Target sequence, ribosome-binding factor A from a Gemmataceae bacterium: MKQHRIARVSEAIREVAAETILFELGDPRIKNVTVTKAEVSGDLQKAKIYVSVMGTQKEQDLCMHGLKHSAGYLQSKLATRLQTRFTPTVTFIRDDGVKKSIEISRIINEALAQSRPDAQPSSAEGTADEAPVEG

Starting sequence of the 65-residue minibinder: NEEELEAIYRTNQRLWRKLKRRYRRARAQGASAARIRRLRIMLRNLENFLAYYKQQIIEARRAAQ

A model of the two together, with the target as the first chain:
Amino acid sequence: MKQHRIARVSEAIREVAAETILFELGDPRIKNVTVTKAEVSGDLQKAKIYVSVMGTQKEQDLCMHGLKHSAGYLQSKLATRLQTRFTPTVTFIRDDGVKKSIEISRIINEALAQSRPDAQPSSAEGTADEAPVEG
Amino acid sequence: NEEELEAIYRTNQRLWRKLKRRYRRARAQGASAARIRRLRIMLRNLENFLAYYKQQIIEARRAAQ
């Protein structure tokens, strides 16, 4: 029973955080980020929210500062959405694994875009250029 | 691990659908070019995350087979 409650709370925190970060935080430093995991302590008083952030190191650092500044707002959203006896204090943790893969994909896409404008000015013909395989 | 990845994917897919609807509405209502560009960038970023998680799910399934 306790394990089920912790799992449900963790899942809810992850979902609320992902939605709030995407749609409700107006801080311009918070961009290009996704929530990868949430963990809550057994006493439900502390939560770790793992995030992956893309961009230069400076942009990533600014995003983490913006998230930290917004922790109180997120805690308020959690209190409303979870309807538990108390709301965990939130800490954001950087998760580097996801961003490495996405950064490599972005670099490849930029390289392709750069060579494309120079390499082929005349081709409009019938290349509904193969869209990336829908994932 | 696979279940975790699938939950992350479903959450982000739901958010992507919501964001896509906002984009479509903004275009239909003649929103500013700046707003349309911002929404397009947000969609691209979220689609990149979705592609990453889908690939991770595929790899997790192979490792379990």

The site on the target comprised a helical face (Arg14, Glu15, Ala18, Glu19, Leu22, Phe23), strands and adjoining loops (Asn32 to Lys37, Ser52 to Met54), and a second helical patch (Val98, Ser101, Ile102, Ser105). Binder helix 1 lay mainly along the first face, while helix 2 met the strands and the second patch. All structures and effects described here were computed rather than measured, with each outcome resting on a structure prediction model's assessment of the interface. All mutations were in the binder, and the starting design was the first lead.

## Round 1

Lys18→Ser with Asn48→Pro was predicted to impair binding. Ser18 still touched target Phe23 but could not replace the lysine's salt bridge to target Glu19. Binder position 48 only grazed the target, although proline may have strained helix 2.

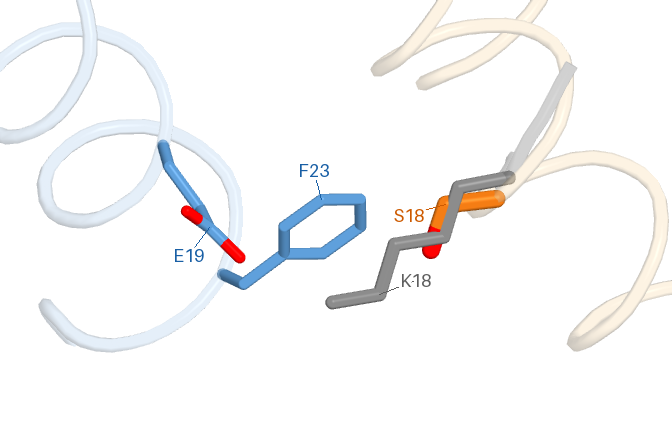
Lys18→Ser near target Glu19 and Phe23, with the old side chain gray, the new one orange and target residues blue. These views use one predicted model apiece and draw its polar contacts as dashes; only those that persist from model to model count as bonds in the text.

## Round 2

Tyr9→Gly with Tyr52→Val was computed to be strongly unfavorable. The smaller Val52 kept target Ser101 and Ile102 but lost target Val98, as did binder Phe49. Position 9 made no lasting contact, but glycine could have destabilized helix 1.

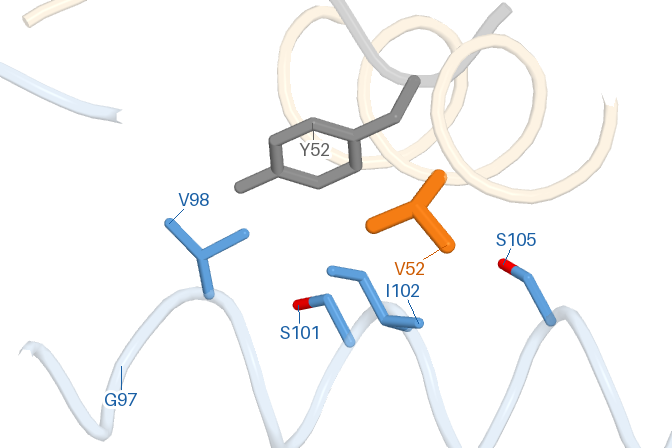
Tyr52→Val beside target Val98, Ser101 and Ile102.

## Round 3

Together, Ala7→Val, Leu15→Ala and Arg22→Ile were predicted to impair binding severely. No reliable complex emerged, so new contacts could not be assessed. Leu15 had rested against target Ala18, Glu19 and Leu22, and removing its hydrophobic bulk was one plausible cause.

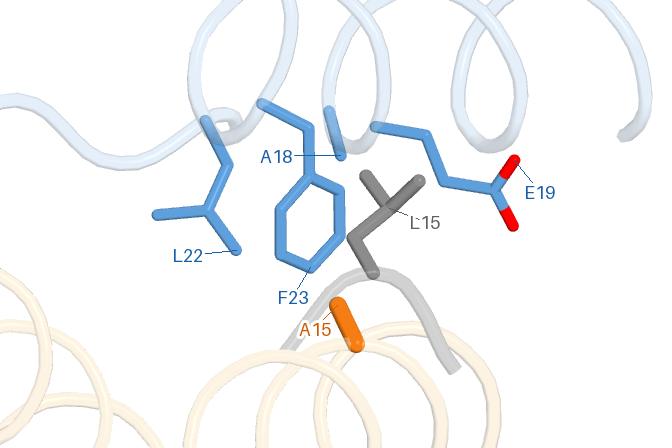
Leu15→Ala with target Ala18, Glu19, Leu22 and Phe23.

## Round 4

The combination of Ile8→Val, Asn12→Tyr and Glu59→Leu was predicted to improve binding and became the current lead. Asn12 had hydrogen-bonded to target Thr34, whereas Tyr12 packed against target Ala18 and Thr34 and hydrogen-bonded to the backbone of Val35. A ring spanning helix and strand, anchored by its hydroxyl, may have helped, though the mutations were not separated. Val8 retained contact with target Arg14, and Leu59 lay outside the interface.

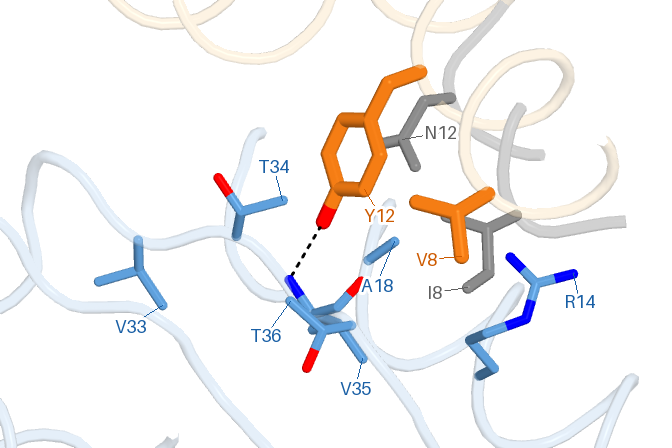
Asn12→Tyr and Ile8→Val with target Arg14, Ala18, Thr34 and Val35.

## Round 5

Relative to the new lead, Tyr23→Met with Asn45→Ser was computed to be unfavorable. The shorter Ser45 only brushed target Asn32 in this model, giving up a hydrogen bond, and binder Phe49 and Tyr52 both lost target Ile102. Met23 made no stable contact, but an indirect effect remained possible.

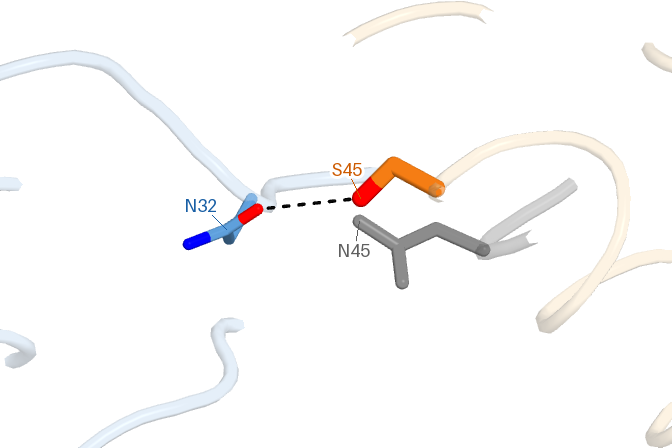
Asn45→Ser opposite target Asn32.

## Round 6

Val8→Ile and Phe49→Tyr were predicted to impair binding. Tyr49 retained target Asn32 and Thr34 but lost Val33, Met54 and Ile102, suggesting that its hydroxyl suited this nonpolar patch poorly. The restored Ile8 met target Thr36 instead of Arg14.

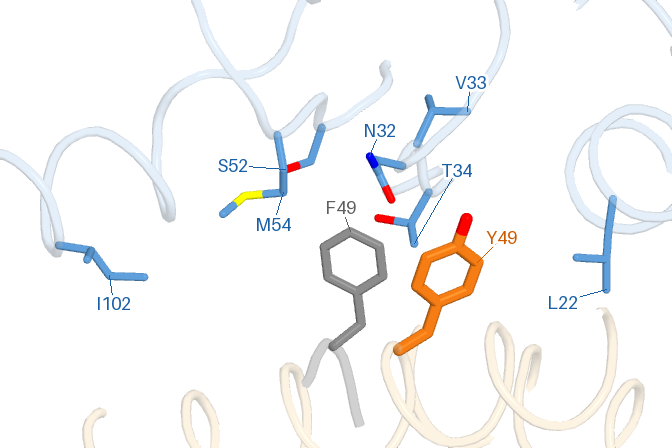
Phe49→Tyr among target Asn32, Val33, Thr34, Met54 and Ile102.

## Round 7

An unfavorable effect was computed for Lys18→Val with Glu47→Arg. Val18 stayed against target Phe23, but the salt bridges from binder positions 14 and 18 to target Glu19 disappeared. Arg47 gained one with target Glu125, outside the main site, which apparently did not compensate.

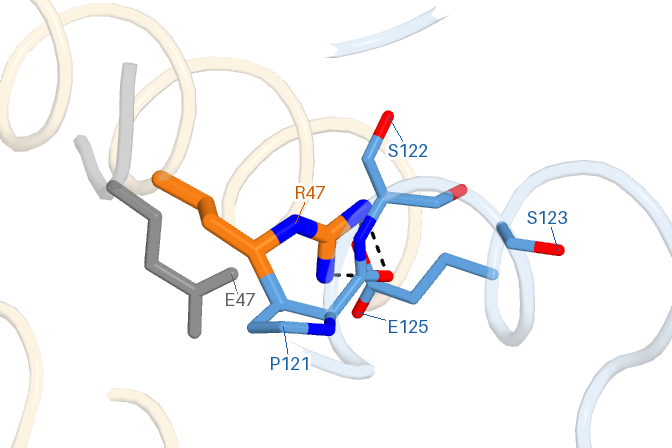
Glu47→Arg near target Pro121, Ser122, Ser123 and Glu125.

## Round 8

Tyr23→Met, Arg38→Ile and Glu47→Gln were predicted to impair binding greatly. None of these positions held a steady contact before or after. The binder shifted and its Asn45 lost the hydrogen bond to target Asn32, but the contacts did not explain so large an effect.

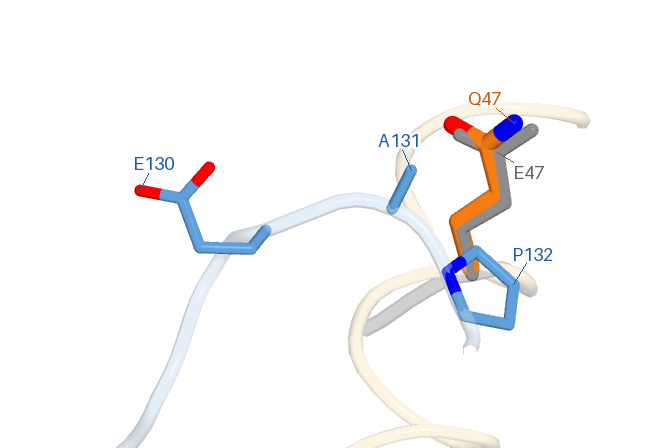
Glu47→Gln near target Glu130, Ala131 and Pro132, with the old binder laid onto the new pose.

## Round 9

Pairing Lys18→Ile with Arg22→Ile was computed to be highly unfavorable. Ile18 kept target Phe23 but forfeited the salt bridge to target Glu19, and Ile22 scarcely reached the ring that Arg22 had covered. Long, basic side chains seemed better suited here, despite new packing from binder Met42 and Leu46.

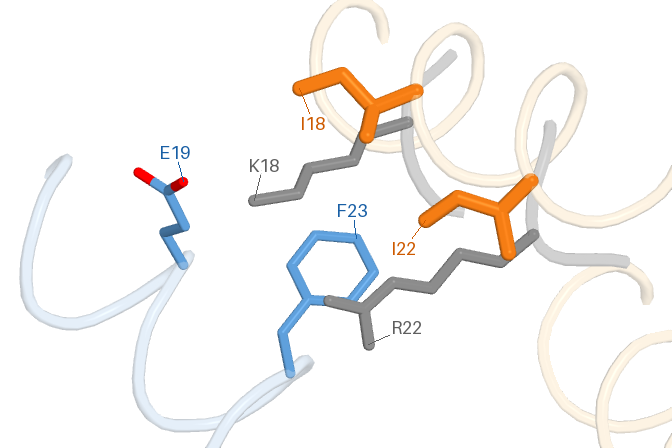
Lys18→Ile and Arg22→Ile beside target Glu19 and Phe23.

## Round 10

Arg22→His with Glu47→Ser was computed to be roughly neutral and was not adopted. Histidine preserved the packing against target Phe23, suggesting that this contact did not require arginine. Position 47 remained without a steady partner.

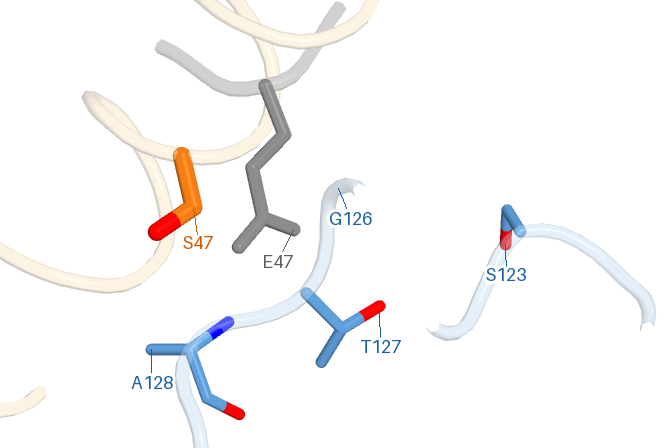
Glu47→Ser near target Ser123, Gly126, Thr127 and Ala128.

## Round 11

Tyr9→Leu with Tyr23→Trp was predicted to impair binding. Neither tyrosine had engaged the target consistently, and of the replacements only Trp23 grazed it, at Ala128. The contacts offered no clear explanation.

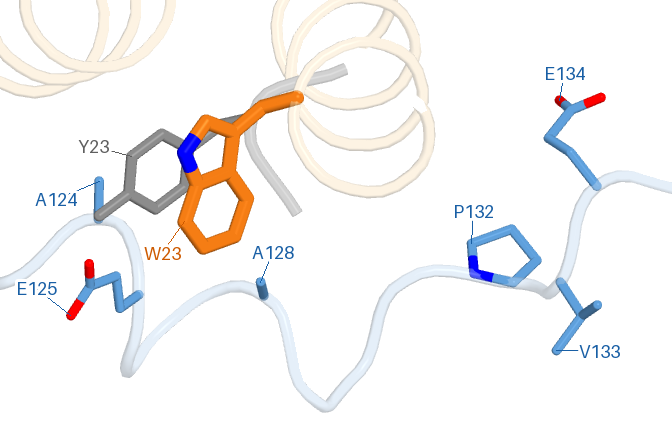
Tyr23→Trp near target Ala124, Glu125 and Ala128.

## Round 12

The computed effect of Ala7→Ser with Arg38→Tyr was unfavorable. Ser7 added hydrogen bonds to target Glu11 and Arg14, while Tyr38 stayed clear of the interface. The binder's own Arg14 lost its salt bridge to target Glu15, perhaps outweighing the new bonds.

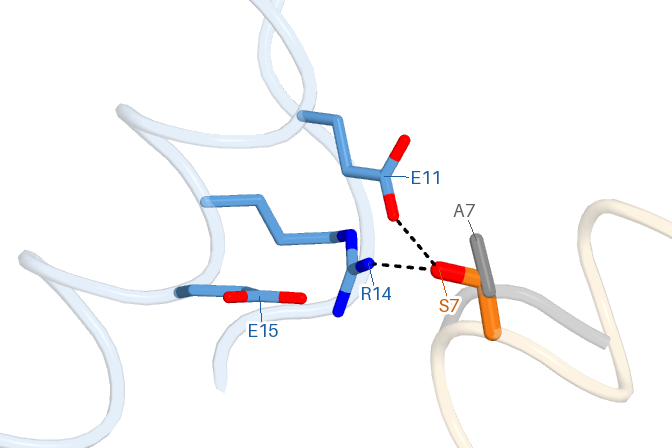
Ala7→Ser with target Glu11, Arg14 and Glu15.

## Round 13

Ala7→Arg, Thr11→Ser and Tyr12→Asn were predicted to impair binding markedly. Reverting position 12 removed its packing and its bond to the target Val35 backbone, consistent with a role for tyrosine in round 4. Ser11 kept target Arg14 but lost Glu15. Contacts gained by binder Arg7 and Arg38 evidently fell short of offsetting these losses.

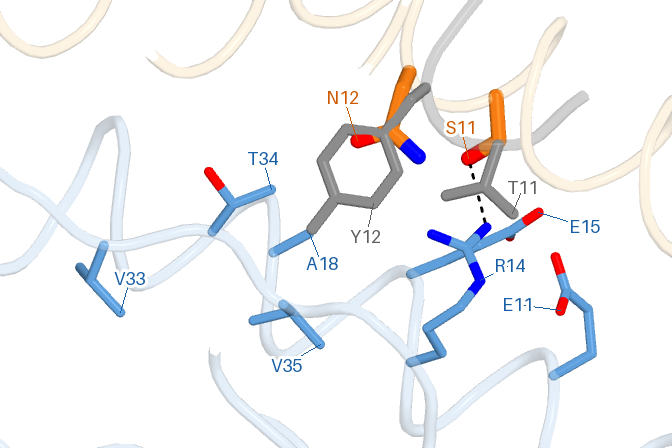
Thr11→Ser and Tyr12→Asn with target Arg14, Glu15, Ala18, Thr34 and Val35.

## Round 14

Leu15→Phe with Glu47→Asp was computed to be unfavorable. Phe15 touched the same target residues as leucine, and Asp47 had no stable partner. The binder moved, however, and its Arg14 lost the salt bridge to target Glu19, possibly because the ring fitted less well.

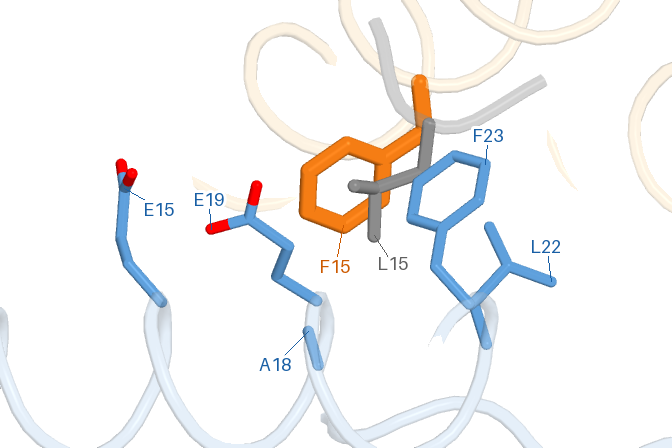
Leu15→Phe against target Ala18, Glu19, Leu22 and Phe23.

## Round 15

A strongly unfavorable result was computed for Leu15→Met, Ala51→Glu and Tyr53→Glu. Met15 kept leucine's partners, Glu51 had none, and position 53 lost its faint contacts with target Thr36 and Val98. These small changes left the size of the effect unexplained.

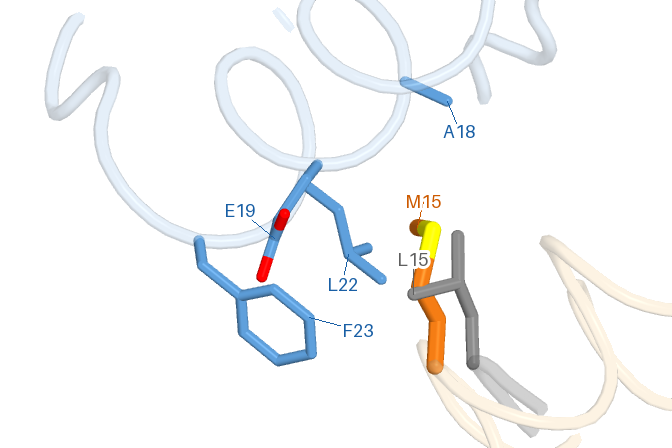
Leu15→Met against target Ala18, Glu19, Leu22 and Phe23.

## Round 16

Asn45→Ser with Phe49→Trp was predicted to improve binding, and both were kept. Trp49 retained target Asn32, Val33, Thr34, Met54 and Ile102 and added Ser52 and Val53, suggesting that the larger ring covered the strands more fully. Binder Tyr53 gained packing and a hydrogen bond at target Thr34. Unlike in round 5, Ser45 maintained the hydrogen bond to target Asn32. Neither mutation was tested alone.

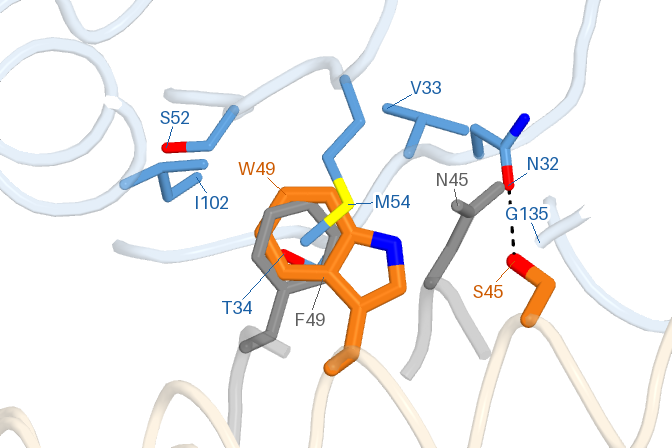
Phe49→Trp and Asn45→Ser with target Asn32, Thr34, Ser52, Met54 and Ile102.

## Final design and target preferences

The round 16 design was the best overall and was predicted to bind far better than the start. It carried Ile8→Val, Asn12→Tyr, Asn45→Ser, Phe49→Trp and Glu59→Leu.

Final sequence: NEEELEAVYRTYQRLWRKLKRRYRRARAQGASAARIRRLRIMLRSLENWLAYYKQQIILARRAAQ

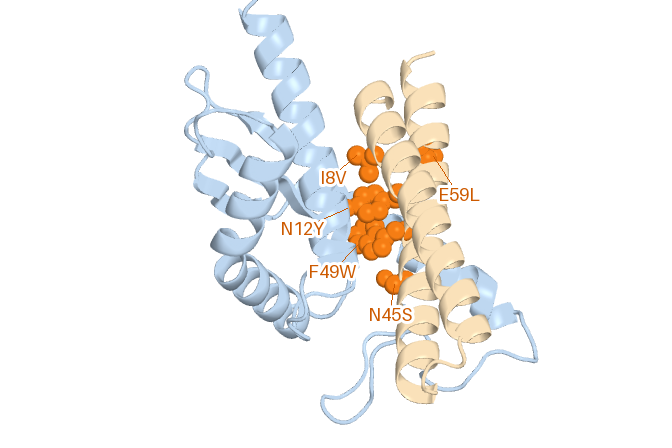
The final complex, with the target pale blue, the binder pale orange and side chains differing from the start as orange spheres.

Because mutations always came in groups, preferences at single positions were inferred. The predictions favored two aromatic anchors on the binder: tyrosine at 12, reaching the target Val35 backbone, and tryptophan at 49, spread across the target's strands, Met54 and Ile102. Along helix 1, they favored leucine at 15 against target Ala18 and Leu22, threonine at 11 bonded to target Arg14 and Glu15, and basic residues at 14 and 18 facing target Glu15 and Glu19. Arginine or histidine at 22 covered target Phe23. On helix 2, they favored a polar residue at 45 able to bond to target Asn32, and tyrosines at 52 and 53 against the target's second helical patch and Thr34, respectively.

The predictions disfavored designs that gave up salt bridges to target Glu15 or Glu19, replaced binder Leu15, shrank binder Tyr12 or Tyr52, put tyrosine at 49, or introduced proline or glycine into the helices. New polar contacts outside the core of the site did not rescue designs that had lost contacts within it.